# Mutating a nanobody against a DUF4354 domain-containing protein

A helical leucine on the target, a DUF4354 domain-containing protein from Enterobacterales, offers its backbone for hydrogen bonding to the first loop of a 114-residue nanobody. All structures and mutation effects described here come from computational prediction, and none is measured.

Target sequence: MRNLLTKGICLALALSAAGTAQAVEKESHGDKFTGITIFAQKESQGSQWNSVTGEAKYMVSYKVTLDNASGKSIEPGKDNKICFFLFDKTGKTFMSTGIQLEMLKKYEPRDNRTGEVYFASSNPDVLNMPFVRFGMGKDCIN

Starting nanobody: DVQLQESGGGLVQAGGSLRLSCAASGSILRLAEVGWWRQAPGKEREFVARITSIGDTQLADSVKGRFTISIDSAENTLALQMNRLKPEDTAVYYCFARGFNDYWGQGTQVTVSS

Co-folded model of the target and the binder:
Amino acid sequence: MRNLLTKGICLALALSAAGTAQAVEKESHGDKFTGITIFAQKESQGSQWNSVTGEAKYMVSYKVTLDNASGKSIEPGKDNKICFFLFDKTGKTFMSTGIQLEMLKKYEPRDNRTGEVYFASSNPDVLNMPFVRFGMGKDCIN
Amino acid sequence: DVQLQESGGGLVQAGGSLRLSCAASGSILRLAEVGWWRQAPGKEREFVARITSIGDTQLADSVKGRFTISIDSAENTLALQMNRLKPEDTAVYYCFARGFNDYWGQGTQVTVSS
């Protein structure tokens, strides 16, 4: 089952959202994270200029709901990291640089939880990515 | 905005223990990273410990095995347990938090006498 653009991540719905351009997220595709669904909506964006280093940093936050209908617990931690990716059709990705700590607590079966996820990069493309997906374990290795 | 206030600093003999606390004005669990940094006189501020957004704790090499960082979510505080203190641990200790922005406490003095 391939589903880069399936339920839960909907390009058309994201483009029809309010006055902020937002990606609306799809369900996890089924073979790796069966029963785990995310919904994400872009919440804030900004940039900072560091006058000491001369660098710009671009930042975006998403409100993300992780819904665990997998029938199994998810226990984020040192041995089971979780992460989120912004991505587009060309395969460009940005991994999350911050996840609200509340999102990192154990998920029992049928838990869902909403929290903020942050993405930061020197590449301004981070501000305009259309899709968000969940990652776990070795997906989250830099 | 999140305001951070440290407590628990003071004077302690080498080999002793001290526990620092950091109270936050908003829920610590809504932050993406929380931690401790320290600054000794004449030195740059240096990393001590943090709880990261990927769900693990990280400690500076100089404090591994001696310091422990934890969150008490019921009290909404970040703690740093410091054991087997050395004179080299003498510094102002700062609570640090990261959400969309970075936040710093005012610092608390820890002095370890020989």
């Amino acid at each position: 089952m391939r589903n880069l653009l399936t339920k839960g991540i909907c390009l058309a719905l994201a483009l029809s959202a309010a006055g902020t351009a937002q990606a609306v997220e799809k369900e996890s595709h089924g073979d790796k994270f069966t029963g785990i669904t995310i919904f994400a909506q872009k919440e804030s964006q900004g940039s900072q200029w560091n006058s000491v280093t001369g660098e710009a940093k671009y930042m975006v936050s998403y409100k993300v709901t992780l819904d665990n209908a997998s029938g199994k617990s998810i226990e984020p931690g040192k041995d089971n990291k979780i992460c989120f990716f912004l991505f587009d059709k060309t395969g460009k990705t940005f991994m999350s640089t911050g996840i609200q700590l509340e999102m990192l607590k154990k998920y029992e079966p049928r838990d869902n939880r909403t929290g903020e996820v942050y993405f930061a990069s020197s590449n301004p493309d981070v501000l305009n990515m259309p899709f968000v997906r969940f990652g776990m374990g070795k997906d989250c290795i830099n | 905005d999140v305001q951070l206030q440290e407590s628990g600093g003071g004077l302690v003999q080498a080999g002793g223990s001290l526990r620092l606390s950091c109270a936050a004005s908003g829920s610590i669990l809504r932050l993406a990273e929380v931690g401790w940094w320290r600054q000794a006189p004449g030195k740059e501020r240096e990393f001590v410990a943090r709880i990261t957004s990927i769900g693990d704790t990280q400690l500076a090499d100089s404090v591994k095995g001696r310091f422990t960082i934890s969150i008490d979510s019921a009290e909404n505080t970040l703690a740093l347990q410091m054991n087997r203190l050395k004179p080299e641990d003498t510094a102002v200790y700062y609570c640090f938090a990261r959400g969309f922005n970075d936040y710093w406490g005012q610092g608390t003095q820890v002095t370890v006498s020989s």

Numbering is sequential along each chain, without an antibody scheme. That leucine is target Leu101. Binder CDR1 runs alongside it, CDR2 lies near target Gly98, Ile99 and Lys81, and CDR3 sets Phe100 against a patch of strands. Each variant is compared with the template, the best design so far, and all mutations are in the binder.

## Variant 1: p.Arg30Lys and p.Gly99Ala

This pair is predicted to be deleterious. In the template, CDR1 Arg30 rests against target Gln100 and hydrogen-bonds to it through the backbone, while CDR3 Gly99 grazes target Tyr118. The variant has no reliable placement. Keeping the positive charge is not enough here, though the added methyl at 99 could also be responsible.

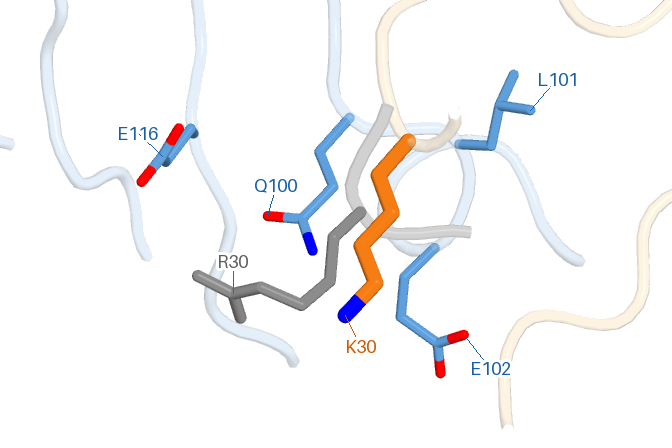
The p.Arg30Lys site near target Gln100, Leu101 and Glu102, with the old side chain gray, the new one orange and target residues blue. Here and below, any dashes link polar atoms that lie close in one sampled model; the text goes by what most predictions agree on, which may be fewer bonds.

## Variant 2: p.Leu29Arg and p.Phe100Ile

The model finds this variant less likely to bind. CDR1 Leu29 pairs its backbone with target Leu101 and Glu102, and Phe100 covers target Ser44, Gln45, Met59, Val60, Ser61 and Tyr118. The binding mode becomes uncertain, perhaps because branched isoleucine cannot cover the strands as a flat ring does.

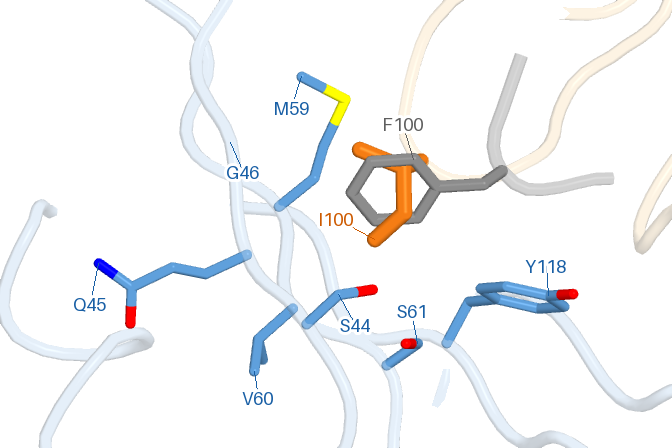
The p.Phe100Ile site with target Ser44, Met59 and Tyr118.

## Variant 3: p.Ile28Tyr and p.Leu31Arg

These CDR1 mutations are computed to be unfavorable. Ile28 brushes target Leu101, and Leu31 forms a backbone hydrogen bond with it. The model cannot settle on a complex. Added bulk at 28 or charge at 31 may disturb the loop.

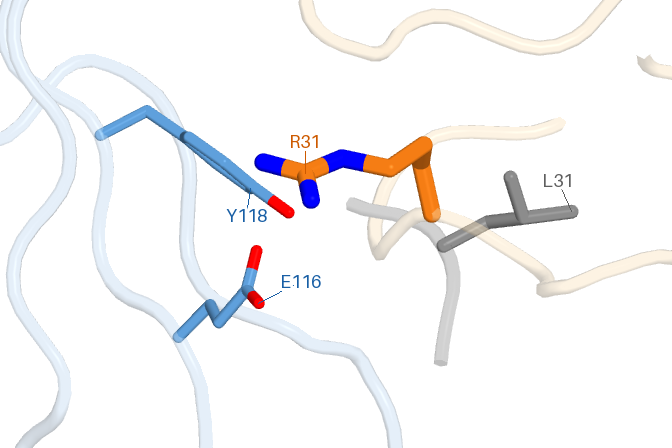
The p.Leu31Arg site near target Glu116 and Tyr118, laid onto the template's pose.

## Variant 4: p.Ser53Trp

This mutation is predicted to impair binding. CDR2 Ser53 sits against target Gly98 and Ile99, and with tryptophan no dependable pose emerges. An indole may be too large for so close an approach.

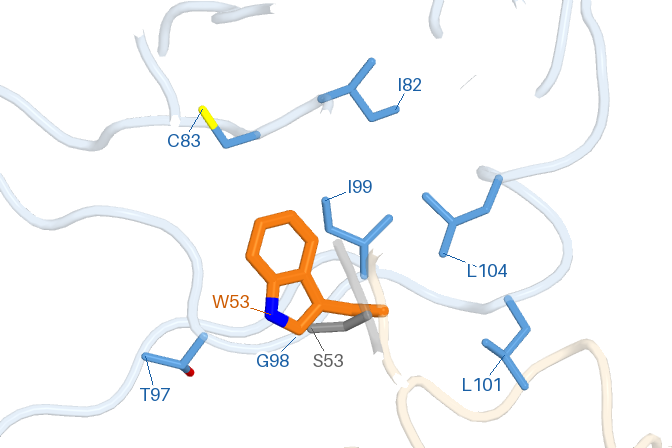
The p.Ser53Trp site with target Gly98, Ile99 and Leu101.

## Variant 5: p.Arg30Ile and p.Ile54Val

Binding is less likely with this pair, by the model. The template has Arg30 against target Gln100 and CDR2 Ile54 against target Lys81. Both side chains shorten, one loses its charge, and the docking becomes unreliable. Their effects cannot be separated.

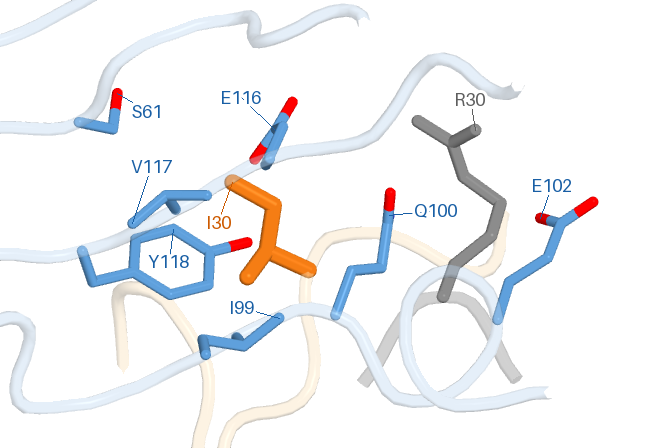
The p.Arg30Ile site near target Gln100 and Glu116, laid onto the template's pose.

## Variant 6: p.Ile28Gly and p.Phe100Gln

The predicted effect is deleterious. Glycine removes the side chain that brushes target Leu101, and glutamine replaces the ring over target Met59 and Tyr118 with a flexible amide. No trustworthy complex results, plausibly through lost nonpolar surface or a looser CDR1.

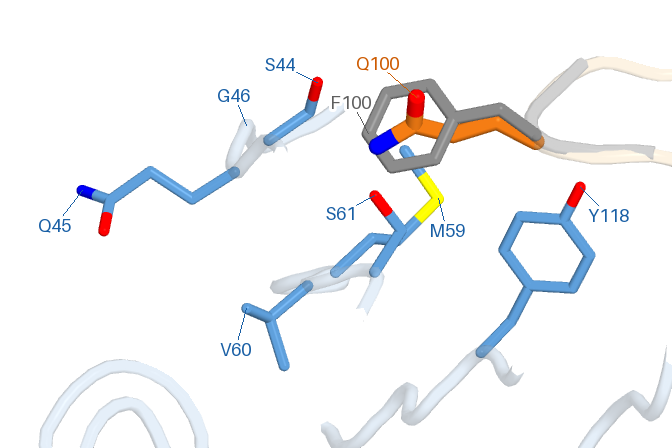
The p.Phe100Gln site with target Met59, Ser61 and Tyr118, laid onto the template's pose.

## Variant 7: p.Leu31Phe and p.Phe100Tyr

This pair is predicted to be strongly beneficial and becomes the template. Phe31 keeps the backbone hydrogen bond to target Leu101. Tyr100 retains most of the strand contacts, gives up target Val60, and hydrogen-bonds to the backbone of target Gln45 and Gly46.

Elsewhere, binder Leu29 gains packing against target Leu101 and binder Ala32 against target Ile99, while binder Arg30 eases away from target Gln100. CDR1 seems to reseat, but neither mutation can be credited alone.

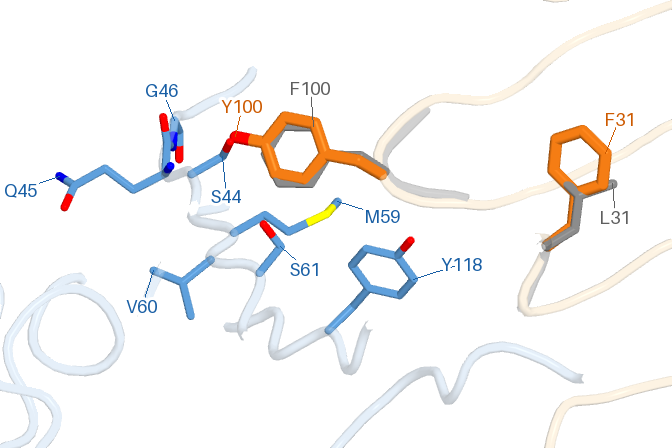
The p.Phe100Tyr and p.Leu31Phe variant with target Gln45, Gly46, Met59 and Tyr118.

## Variant 8: p.Arg30Gln and p.Ile54Phe

The pair is computed to be highly unfavorable. Arg30 now only skims target Gln100, and Ile54 lies loosely by target Gly77, Lys81 and Leu104. Such light contacts do not explain why the variant lacks a credible pose.

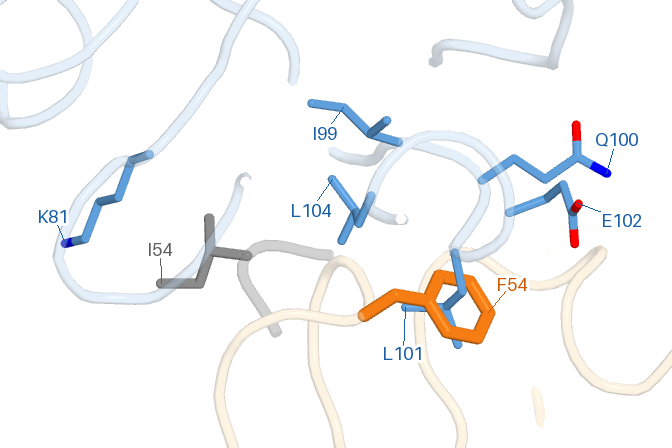
The p.Ile54Phe site near target Lys81, Leu101 and Leu104, laid onto the template's pose.

## Variant 9: p.Ser53Val

Valine is predicted to impair binding severely. It replaces the small polar side chain beside target Gly98 and Ile99 with a branched nonpolar one, and the placement becomes doubtful. Crowding or loss of the hydroxyl could be responsible.

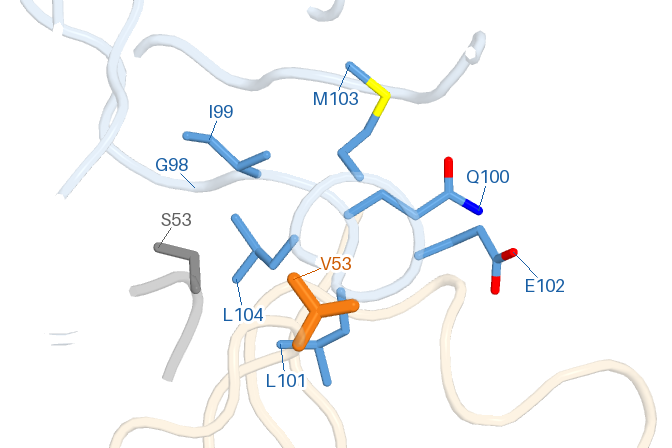
The p.Ser53Val site near target Gly98 and Ile99, laid onto the template's pose.

## Variant 10: p.Leu29His

By the model, this variant is much less likely to bind. Leu29 combines backbone hydrogen bonds with packing against target Leu101 and Glu102. Histidine yields no convincing complex, suggesting that a polar ring suits this spot less well than an aliphatic chain.

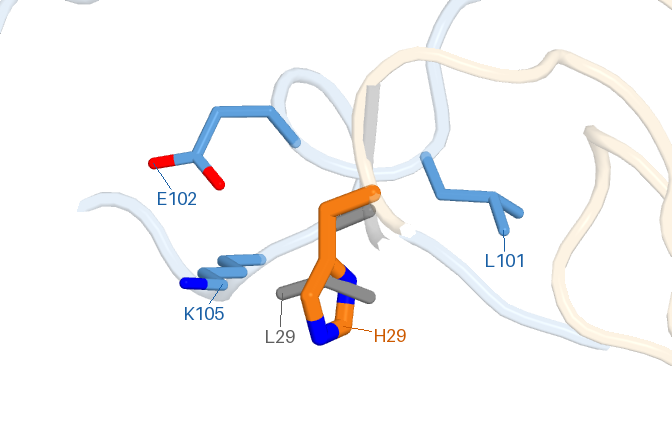
The p.Leu29His site with target Leu101, Glu102 and Lys105.

## Variant 11: p.Ser53Ala

The prediction is strongly deleterious. Alanine removes only the hydroxyl of the serine beside target Gly98 and Ile99, yet the pose becomes unreliable. Bulk therefore cannot explain every result at 53. The hydroxyl, missing from all three replacements, may help shape CDR2.

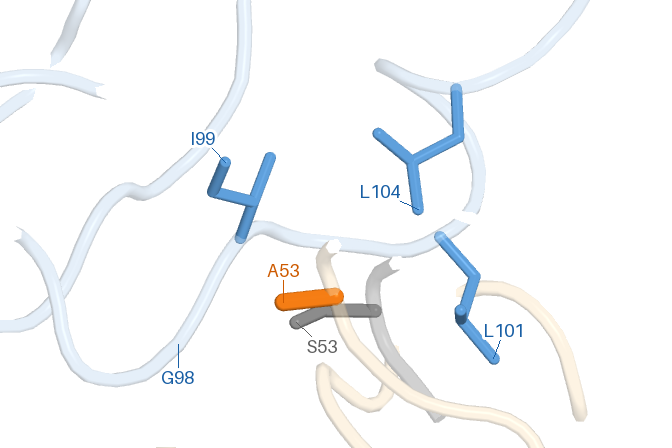
The p.Ser53Ala site with target Gly98 and Ile99.

## Variant 12: p.Leu29Asn

Asparagine is computed to be very unfavorable. It resembles leucine in shape but brings a polar amide to target Leu101 and Glu102, and the model finds no secure docking. Nonpolar character probably matters here.

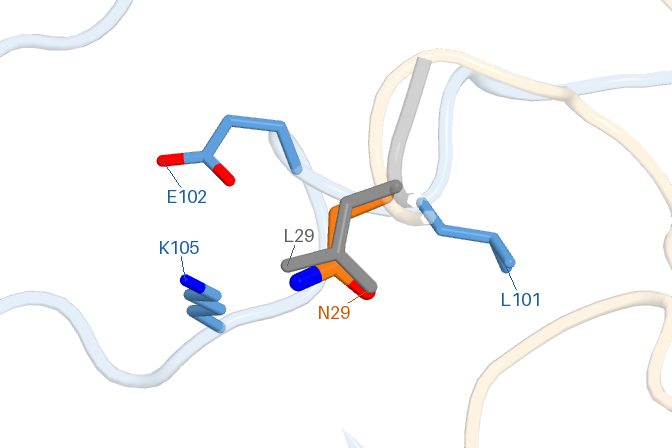
The p.Leu29Asn site with target Leu101, Glu102 and Lys105.

## Variant 13: p.Leu29Val and p.Asp56Thr

Together these are predicted to impair binding greatly. Valine shortens the side chain against target Leu101, and threonine removes a CDR2 negative charge at the edge of target Lys78. The complex is left unresolved, and lost reach or lost electrostatic attraction could each contribute.

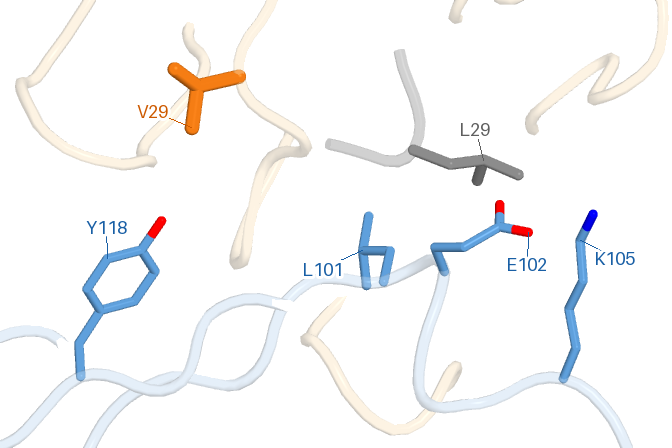
The p.Leu29Val site near target Leu101 and Glu102, laid onto the template's pose.

## Variant 14: p.Phe31Leu and p.Tyr100Gly

This variant is far less likely to bind, by the model. Position 31, backbone-bonded to target Leu101, reverts to leucine. Glycine removes the whole side chain that covers the target strands. No reliable pose remains, consistent with a need for a ring at 100, although the reversion may add to the loss.

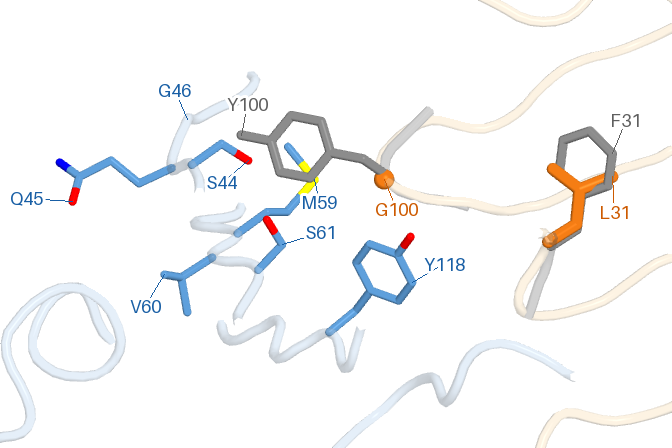
The p.Tyr100Gly and p.Phe31Leu variant with target Ser44, Met59 and Tyr118.

## Variant 15: p.Thr52Ile and p.Asp102Glu

The pair is computed to be highly favorable and joins Phe31 and Tyr100 in the template. CDR2 position 52 only grazes target Leu101 and Leu104, before and after. Binder position 102, in CDR3, has no persistent target contact as either acid.

Nearby, binder Ile54 gains packing against target Leu104, and binder Ser53 loses its packing against target Gly98 and Ile99. CDR2 may shift toward the helix leucines, but the mutated residues' own contacts do not explain the gain.

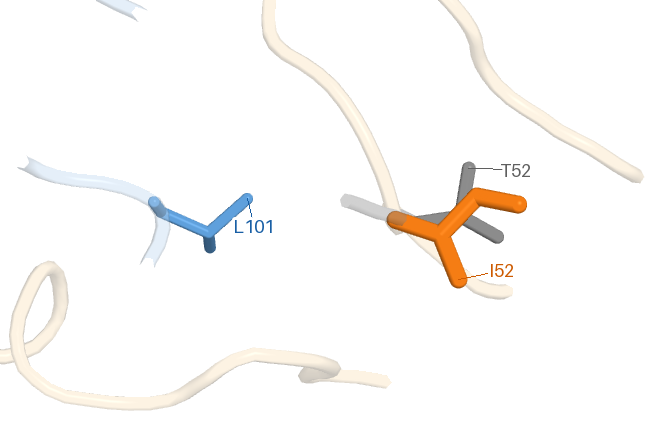
The p.Thr52Ile site beside target Leu101.

## Variant 16: p.Ala32Gly and p.Ile54Val

These mutations are predicted to be strongly deleterious. CDR1 Ala32 nestles against target Gly98, Ile99 and Tyr118, whereas glycine makes only glancing contacts. Val54 still meets target Leu104 but loses the packing Ile54 has with target Leu101. Binder Arg30 also loses its backbone hydrogen bond to target Gln100. Trimming a carbon from each side chain appears to loosen the fit.

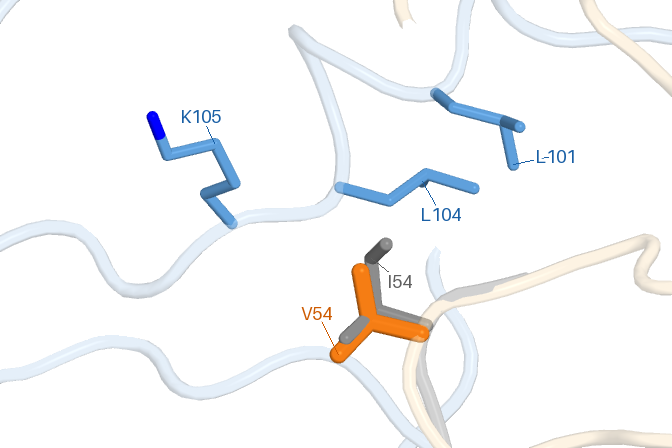
The p.Ile54Val site with target Leu101, Leu104 and Lys105.

## Variant 17: p.Leu29His and p.Gly55Gln

The model makes binding much less likely. His29 keeps leucine's backbone bonds and packing, and also reaches target Lys105. In CDR2, where Gly55 just brushes target Lys78, Gln55 lies against target Pro76, Gly77 and Lys81 and hydrogen-bonds to the backbone of target Ile82. The added contacts do not explain the decline, but histidine at 29 is also unfavorable alone in variant 10.

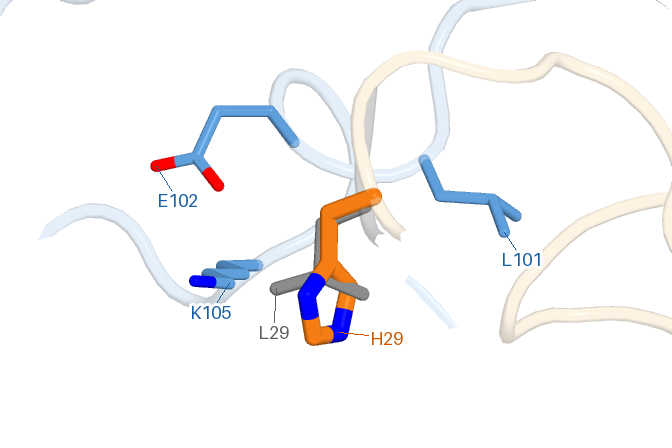
The p.Leu29His site with target Leu101, Glu102 and Lys105.

## Variant 18: p.Tyr100Phe

This reversion is predicted to improve binding and is kept. Phenylalanine gives up the hydrogen bonds to the backbone of target Gln45 and Gly46, but adds packing against target Gln45 and Val60. Closer ring contact seems to outweigh the hydroxyl in this background. That hints, without proving it, that Phe31 drives the gain in variant 7.

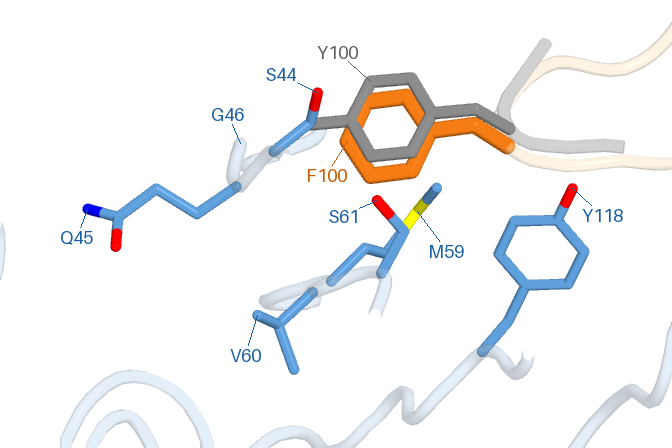
The p.Tyr100Phe site with target Gln45, Gly46, Val60 and Tyr118.

## The resulting design

Variant 18 is the best overall, carrying p.Leu31Phe, p.Thr52Ile and p.Asp102Glu relative to the start. Its interface is confidently modelled, and it is predicted to be far more likely to bind than the starting nanobody.

Final sequence: DVQLQESGGGLVQAGGSLRLSCAASGSILRFAEVGWWRQAPGKEREFVARIISIGDTQLADSVKGRFTISIDSAENTLALQMNRLKPEDTAVYYCFARGFNEYWGQGTQVTVSS

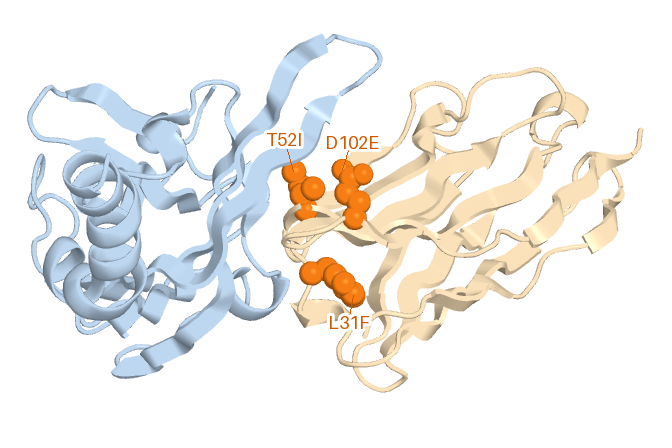
The whole final complex, target pale blue and binder pale orange, with side chains that differ from the start as orange spheres.

## What this target wants

The predictions favor a CDR1 whose backbone hydrogen-bonds to target Gln100, Leu101 and Glu102. Leucine is preferred at binder position 29, and the best design has Arg30, Phe31 and a small Ala32 against target Gly98, Ile99 and Tyr118. Binder position 100 appears to need an aromatic ring over the strands around target Met59 and Ser61, with phenylalanine ahead of tyrosine in the one direct comparison.

In CDR2, the predictions favor Ser53, Ile54 against target Leu104 and Lys105, and Asp56 beside target Lys78. Binder Ile52 and Glu102 are supported only as a pair.

The model argues against polar side chains at 29 and tryptophan, valine or alanine at 53. On the weaker evidence of paired mutations, it also disfavors replacing Arg30, shrinking 32 or 54, and removing the ring at 100.